Q: The target is a bacterial SCP orthologue domain-containing protein from Actinokineospora.

Target sequence: MSAQAISLPLPTASELVAALHDHLARFAHVVAQPSSISVVTAQEYPVRVRLRGGTLAQTCAELLTWFESIEDGKTLVRRSPDGGTLILELRGHTADDVRVIVNGGLQWSLGWFPSLRAGQSTALGSALLSALAADPWEPDTTFPAAVINLSATGGDGR

Starting minibinder: MSQEEINEALIKINEKIVDYLKEKGHKMIAKQMYVALYNYLEGGDTSKEAKERAIESHVKLLEYNRDELSEEQVEFLKKMIEEFKEFLENN

The two are predicted to dock like this:
């Protein structure tokens, strides 16, 4: 754990690449191989990872592998401002506090997030992300108890 | 009804939709309808606005997939989505 409270200089591109390399070396057997990685200095999220994807299910599955490697990961889905692209995105940081965006884009269709408007984003829970990743899908139509009970509290349903 | 009981009832209505679609060979549409309810339930938001989005999602999914469905199948889904809407608006 870093005990440093002092402000540090912004990381250089070389420092970001080194930190990313160390992360990939640590999680090489966990994360899906990306299609590209870019480093842009002086950005809130200077490391950006593009997934290979292909389908919604594959993109979600790949995102889940990266989710396992990223600290304080938050997942969201967003629709591009022109409305044509659906983007599945994970934001978080490495153990070395390098902020990372991992995402994959798909051609927009109404089939999965029909109420999501152009330019809008919304949180994407891990349970829903896992359900989307399942392919082929032959689920029991029953929902998990955890999903049924998300709004339940002791006594409130009286 | 408790929120848990309400959620279980919503799931039962949605299961009729999903099971019908699976029986008719529309596995992808069935998954879309399953995911639409899952999104509402996982969000935990039971506001009027969240309910309206859940209803809208089902309606839009029917419209989006209409060309792959027979007229009989469309009529069945309309009836089930109306049952879903009526229940959700009253709970």
């Amino acid at each position: 754990m870093s005990a440093q409270a002092i402000s540090l200089p912004l990381p250089t591109a070389s420092e970001l690449v080194a930190a990313l390399h160390d992360h990939l070396a640590r999680f090489a057997h966990v994360v899906a191989q990306p299609s590209s990685i870019s480093v842009v200095t002086a950005q809130e999220y200077p490391v950006r990872v593009r997934l290979r994807g292909g389908t919604l299910a594959q993109t979600c599955a790949e995102l889940l592998t990266w989710f396992e490697s990223i600290e304080d990961g938050k997942t969201l889905v967003r629709r591009s401002p022109d409305g044509g692209t659906l983007i599945l995105e994970l934001r978080g940081h490495t153990a070395d506090d390098v902020r990372v965006i991992v995402n994959g884009g798909l051609q927009w269709s109404l089939g999965w997030f029909p109420s999501l408007r152009a330019g809008q984003s919304t949180a994407l829970g891990s349970a829903l992300l896992s359900a989307l990743a399942a392919d082929p899908w032959e689920p029991d139509t029953t929902f998990p108890a955890a999903v049924i009970n998300l709004s339940a509290t002791g006594g409130d349903g009286r | 009804m408790s929120q848990e009981e309400i959620n279980e009832a919503l799931i039962k209505i949605n299961e009729k939709i999903v099971d019908y679609l699976k029986e008719k060979g529309h596995k992808m549409i069935a998954k879309q309808m399953y995911v639409a309810l899952y999104n509402y339930l996982e969000g935990g938001d039971t506001s009027k606005e969240a309910k309206e989005r859940a209803i809208e999602s089902h309606v839009k999914l029917l419209e989006y997939n209409r060309d792959e469905l027979s007229e009989e199948q469309v009529e069945f889904l309309k009836k089930m989505i109306e049952e879903f809407k009526e229940f959700l608006e009253n709970n």

A: All structures and outcomes here are computed rather than measured, so real binding may differ.

Q: The first variant combines K22E and L61I. The binder's Lys22 grazes target Glu138, Pro139 and Thr141, while its Leu61 rests on target Gly111 and Pro114. Do these swaps reduce affinity?

A: Yes, predicted affinity falls, and no reliable binding arrangement emerges. A new acid near target Glu138 could be repelled, or the branched isoleucine could fit the loop poorly. The starting design remains the template, the best so far, on which each variant is built.

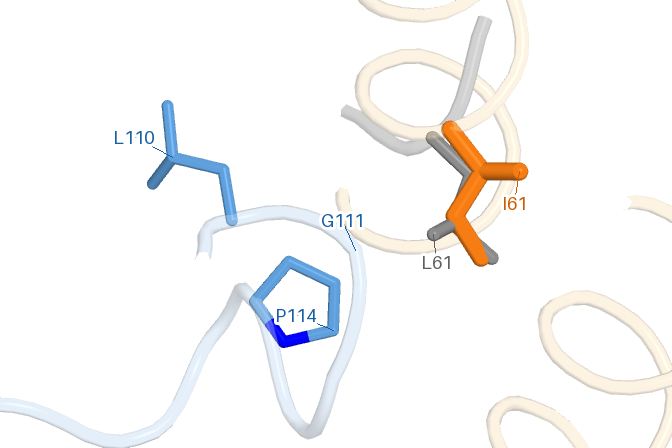
L61I beside target Leu110, Gly111 and Pro114, with the old side chain gray, the new one orange and target residues blue. Only one of the repeated predictions is pictured each time, with dashes for its possible hydrogen bonds; the discussion ignores those that don't recur across predictions.

Q: Binder Gly43 has no steady contact, and Ser57 touches target Pro114 and hydrogen-bonds to target Ser115. Claim: the G43S, S57D variant binds better than the template. Agree or disagree?

A: Agree, it is predicted to bind better and becomes the template. Asp57 keeps both contacts, Ser43 still has none, and binder Ala30 now meets target Trp137. Aspartate may accept the hydrogen bond more strongly, but neither swap can be credited alone.

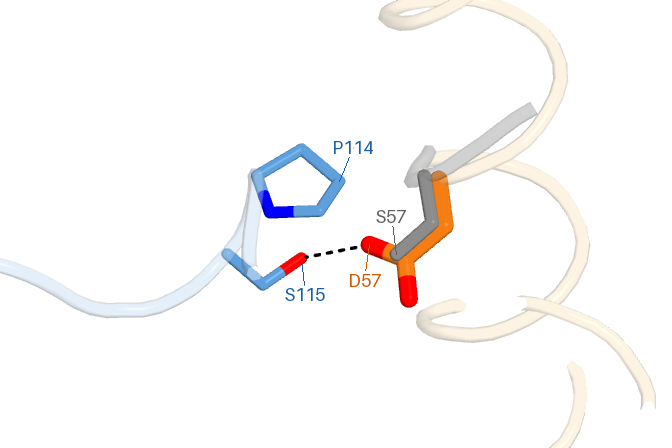
S57D beside target Pro114 and Ser115.

Q: In this template, Lys22 on the binder's first helix lies against target Pro139. Is K22M harmful or helpful?

A: Very harmful, apparently: the model cannot place the binder with confidence. Methionine is similarly long but uncharged, so the positive charge may matter near target Glu138.

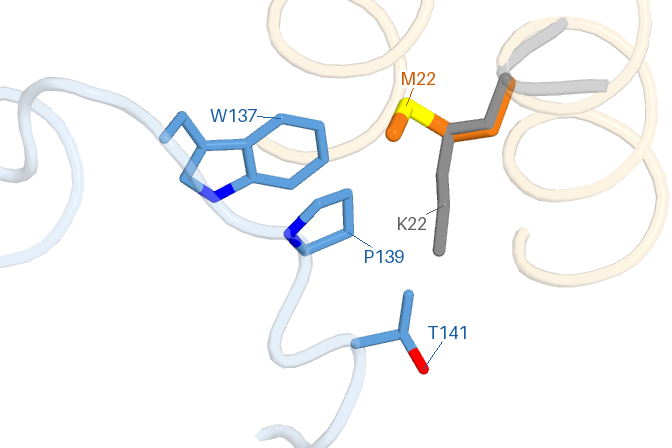
K22M laid onto the earlier design's pose, near target Trp137, Pro139 and Thr141.

Q: Glu42 on the binder's second helix touches target Gly125. Does E42Y reduce affinity?

A: Yes, it is expected to. Tyr42 adds contact with target Ala127, but binder Ile11 loses target Phe143 and Ile148, and binder Lys27 loses its salt bridge to target Glu138. The bulky ring may shift the whole binder.

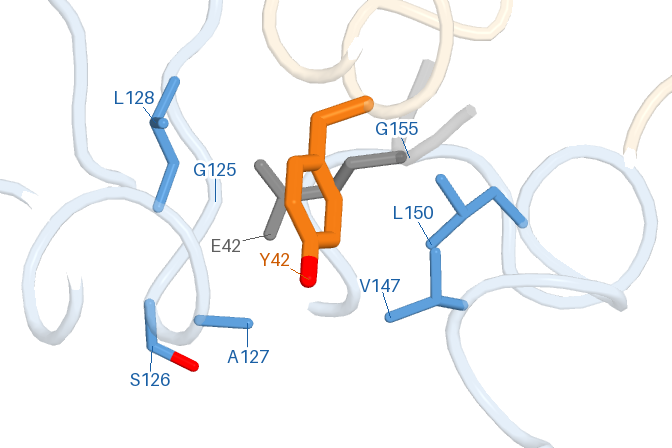
E42Y beside target Gly125, Ser126, Ala127 and Leu128.

Q: Binder Gln32 sits on target Gly111 and Trp112, and Lys60 rests on target Pro114 and hydrogen-bonds to its backbone. Claim: Q32E with K60E beats the template. Agree or disagree?

A: Disagree; predicted binding is far worse, with no dependable docking. Glutamate cannot donate lysine's hydrogen bond, and two new negative charges may suit this largely nonpolar loop poorly.

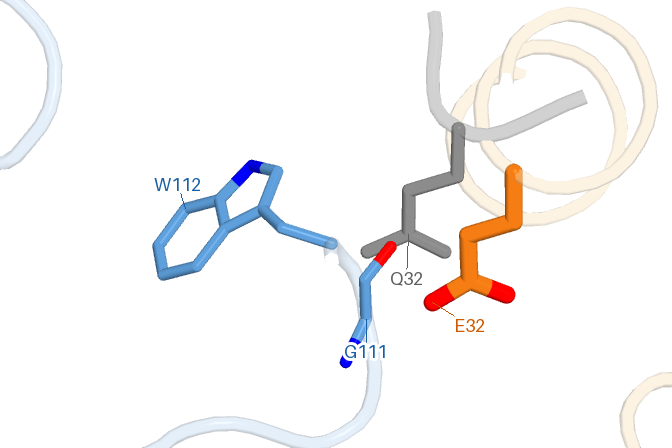
Q32E beside target Gly111 and Trp112.

Q: Now K60E comes with E42D, replacing the binder's lysine on target Pro114 and its glutamate on target Gly125. Harmful or helpful?

A: Harmful, the prediction suggests. Asp42 only brushes target Gly125 and Val147, and Glu60 loses the backbone bond. Binder Lys31 gains one to target Ala131, while Ala30 leaves target Trp137. Both new side chains are shorter and may not reach far enough. The binder still docks, so Q32E probably contributed to the previous, larger loss.

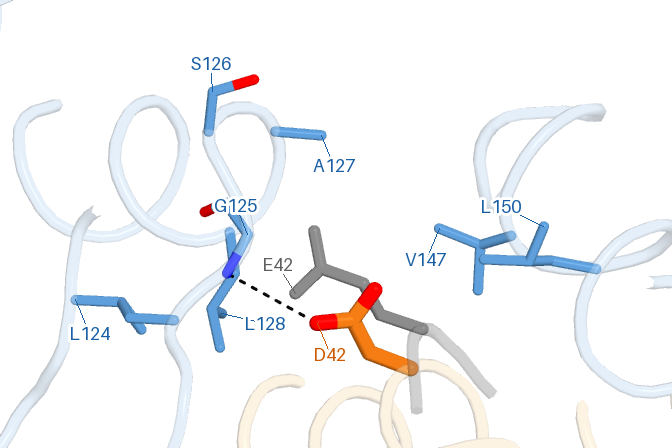
E42D beside target Gly125, Ala127 and Val147.

Q: Back at the binder's Lys22, against target Pro139, does K22R reduce affinity?

A: No, computed affinity is about the same, and the template stays. Arg22 also lies on target Pro139. Arginine keeps the charge that methionine removes, which supports a role for charge here.

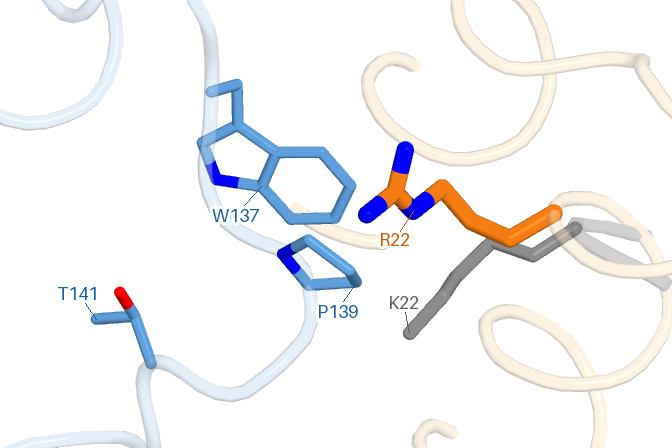
K22R near target Trp137, Pro139 and Thr141.

Q: Binder Gln32 covers target Gly111 and Trp112, and Leu41 touches target Phe143 and Val147. Claim: Q32M with L41M is a better binder. Agree or disagree?

A: Disagree; it is modelled to bind worse. Both methionines keep the old partners, and Met41 also reaches target Ile148, though binder Tyr64 loses target Gly111. These contacts do not clearly explain the drop.

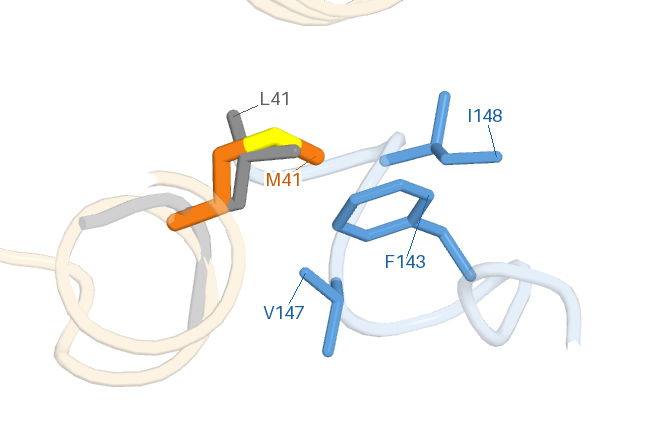
L41M beside target Phe143, Val147 and Ile148.

Q: Binder Glu4 skims target Ile148, Asn149 and Ala152, and Leu61 on the third helix contacts target Gly111. Is E4R with L61Q harmful or helpful?

A: Strongly harmful in the prediction, which leaves the binder's position uncertain. Glu4 is peripheral, so a polar glutamine replacing leucine is the likelier cause, although the charge reversal could contribute.

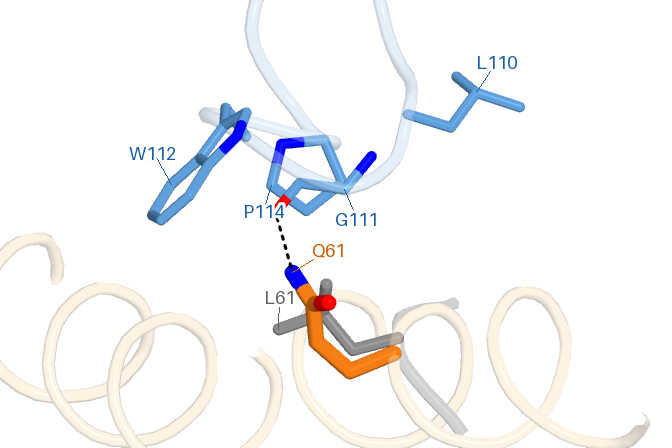
L61Q beside target Leu110, Gly111, Trp112 and Pro114.

Q: Binder Tyr38 nestles among target Ala127, Leu128, Phe143, Pro144 and Val147, while Leu61 meets target Gly111. Do Y38V and L61K together reduce affinity?

A: Yes, predicted affinity drops sharply, and no convincing complex forms. Valine may be too short for that hydrophobic pocket, lysine may put a charge where a nonpolar group is needed, or both.

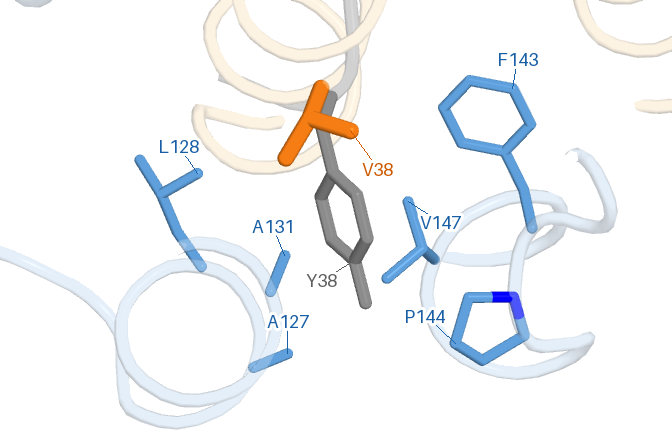
Y38V laid onto the earlier design's pose, among target Ala127, Leu128, Phe143, Pro144 and Val147.

Q: Glu15 and Asp19, on the binder's first helix, each only graze target Thr141. Claim: E15T with D19S improves on the template. Agree or disagree?

A: Agree, predicted binding improves, and both swaps join the template. Thr15 settles against target Thr141, Ser19 remains marginal, and binder Ala30 loses target Trp137. The closer fit may help, as may removing two acids near target Glu138, but their shares cannot be separated.

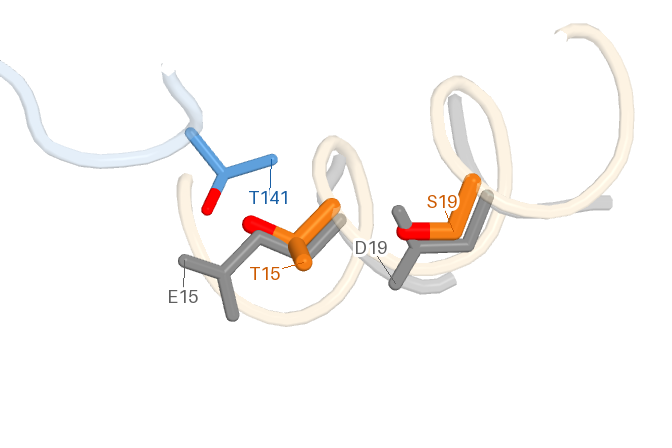
E15T and D19S beside target Thr141.

Q: Binder Leu37 leans on target Phe143, and Tyr64 on target Leu110 and Gly111. Is L37V with Y64T harmful or helpful?

A: Harmful, going by the model. Val37 still reaches target Phe143, but Thr64 keeps only target Leu110. Contacts along the binder's second helix reshuffle, with both gains and losses. The smaller side chains probably cover less nonpolar surface.

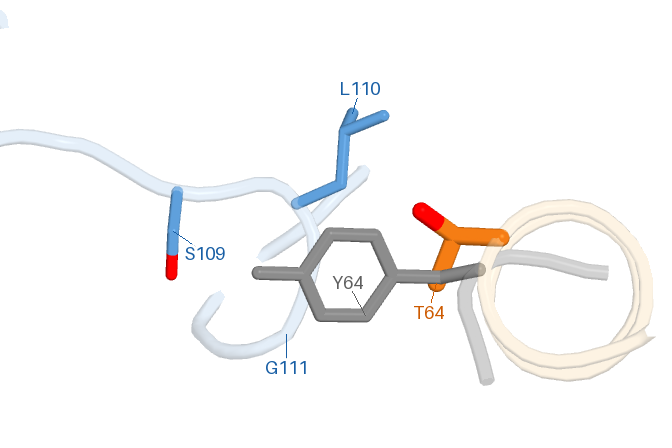
Y64T beside target Ser109, Leu110 and Gly111.

Q: Binder Ala30 is just within reach of target Trp137, and Gln32 lies on target Gly111 and Trp112. Do A30L and Q32W reduce affinity?

A: Yes, greatly, according to the prediction, which finds no trustworthy placement. Both swaps add bulk beside target tryptophans, and either could crowd the interface.

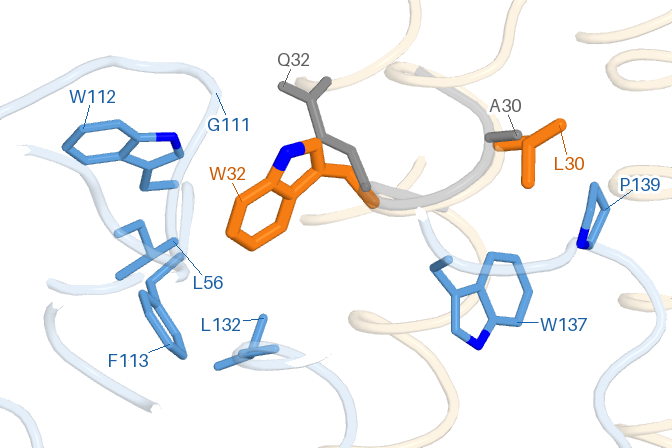
Q32W and A30L near target Gly111, Trp112 and Trp137.

Q: Val35, midway along the binder's second helix, fits against target Trp112, Leu128 and Leu132. Claim: V35M makes a better binder. Agree or disagree?

A: Disagree; it is expected to bind far worse. Of those three partners, Met35 keeps only target Leu132. Both side chains are hydrophobic, so shape is the likely issue: compact valine fits where the longer chain apparently cannot.

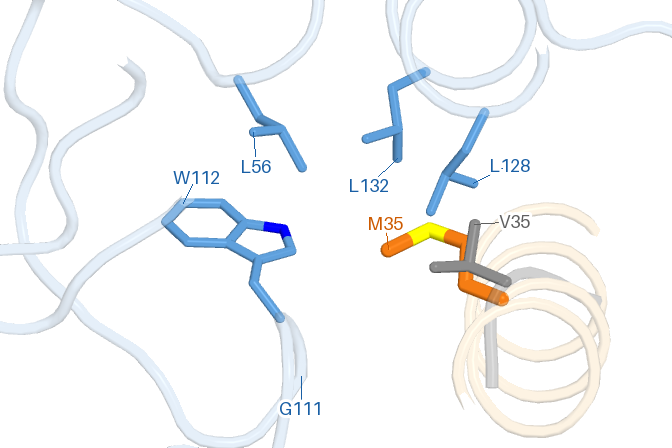
V35M beside target Trp112, Leu128 and Leu132.

Q: Is Y38L harmful or helpful? The binder's tyrosine there contacts target Ala127, Leu128, Phe143, Pro144 and Val147.

A: Very helpful, the prediction indicates, and this becomes the template. Leu38 keeps all those partners except target Pro144. Binder Asn14, Lys27 and Tyr34 gain contact with target Phe143, Pro139 and Thr141 respectively, though binder Asn39 and Glu42 each lose an interaction. Leucine may let the binder sit closer while still filling the pocket, which valine may be too short to do.

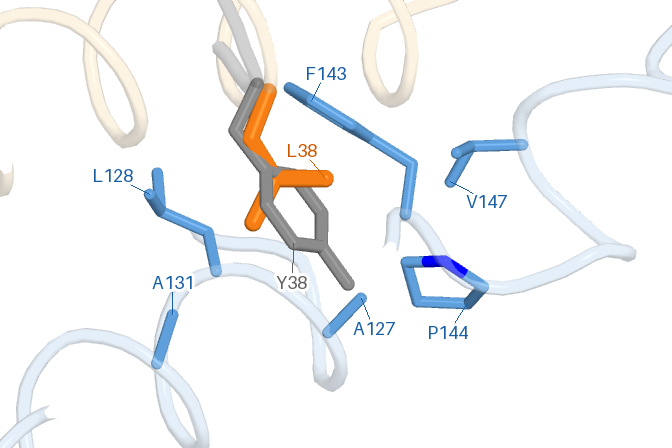
Y38L among target Ala127, Leu128, Phe143, Pro144 and Val147.

Q: Binder Lys22 touches target Pro139, while Asp57 rests on target Pro114 and hydrogen-bonds to target Ser115, including its backbone. Do K22F and D57F reduce affinity?

A: Yes, the computed loss is large, and the binding mode becomes unclear. Phenylalanine supplies neither lysine's charge nor aspartate's hydrogen bonds, so either swap could be responsible.

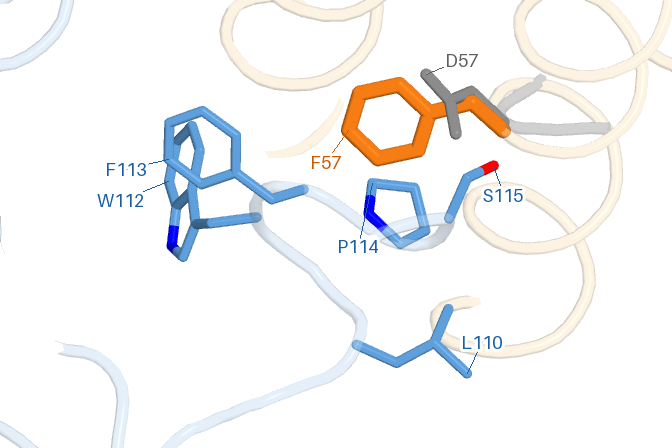
D57F laid onto the earlier design's pose, near target Pro114 and Ser115.

Q: Which design is best overall?

A: The one carrying E15T, D19S, Y38L, G43S and S57D. It is predicted to bind far better than the start, with a confidently modelled interface.

Final sequence: MSQEEINEALIKINTKIVSYLKEKGHKMIAKQMYVALLNYLESGDTSKEAKERAIEDHVKLLEYNRDELSEEQVEFLKKMIEEFKEFLENN

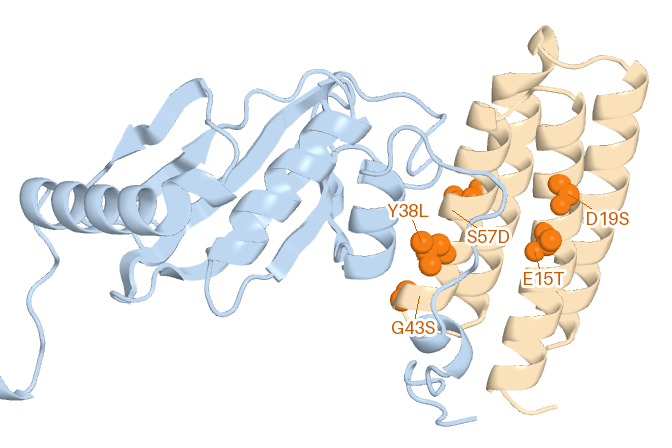
The final complex, with the target pale blue, the binder pale orange and side chains that differ from the start as orange spheres.

Q: What does this target want from a binder?

A: The predictions favor a snug hydrophobic center on the binder's second helix. Compact Val35 meets target Trp112, Leu128 and Leu132, and medium-sized Leu38 fits between target Leu128, Phe143 and Val147. Binder Ile11, Tyr34, Leu37 and Leu41 also gather around target Phe143.

Polar groups surround that center. Binder Lys31 and Glu42 hydrogen-bond to the target's backbone, Lys27 pairs with target Glu138, and position 22 does best with lysine or arginine. Small neutral residues are favored at binder positions 15 and 19, at least as a pair.

Against the target's loop from Leu110 to Ser115, the predictions favor binder Gln32, hydrogen-bonding Asp57 and Lys60, nonpolar Leu61 and aromatic Tyr64, although none of these is tested alone.

They argue against a long side chain at binder position 35, a ring at 42 and losing the positive charge at 22. Less certainly, they also disfavor acids at 32 and 60, polar residues at 61 and extra bulk at 30, 32 or 57.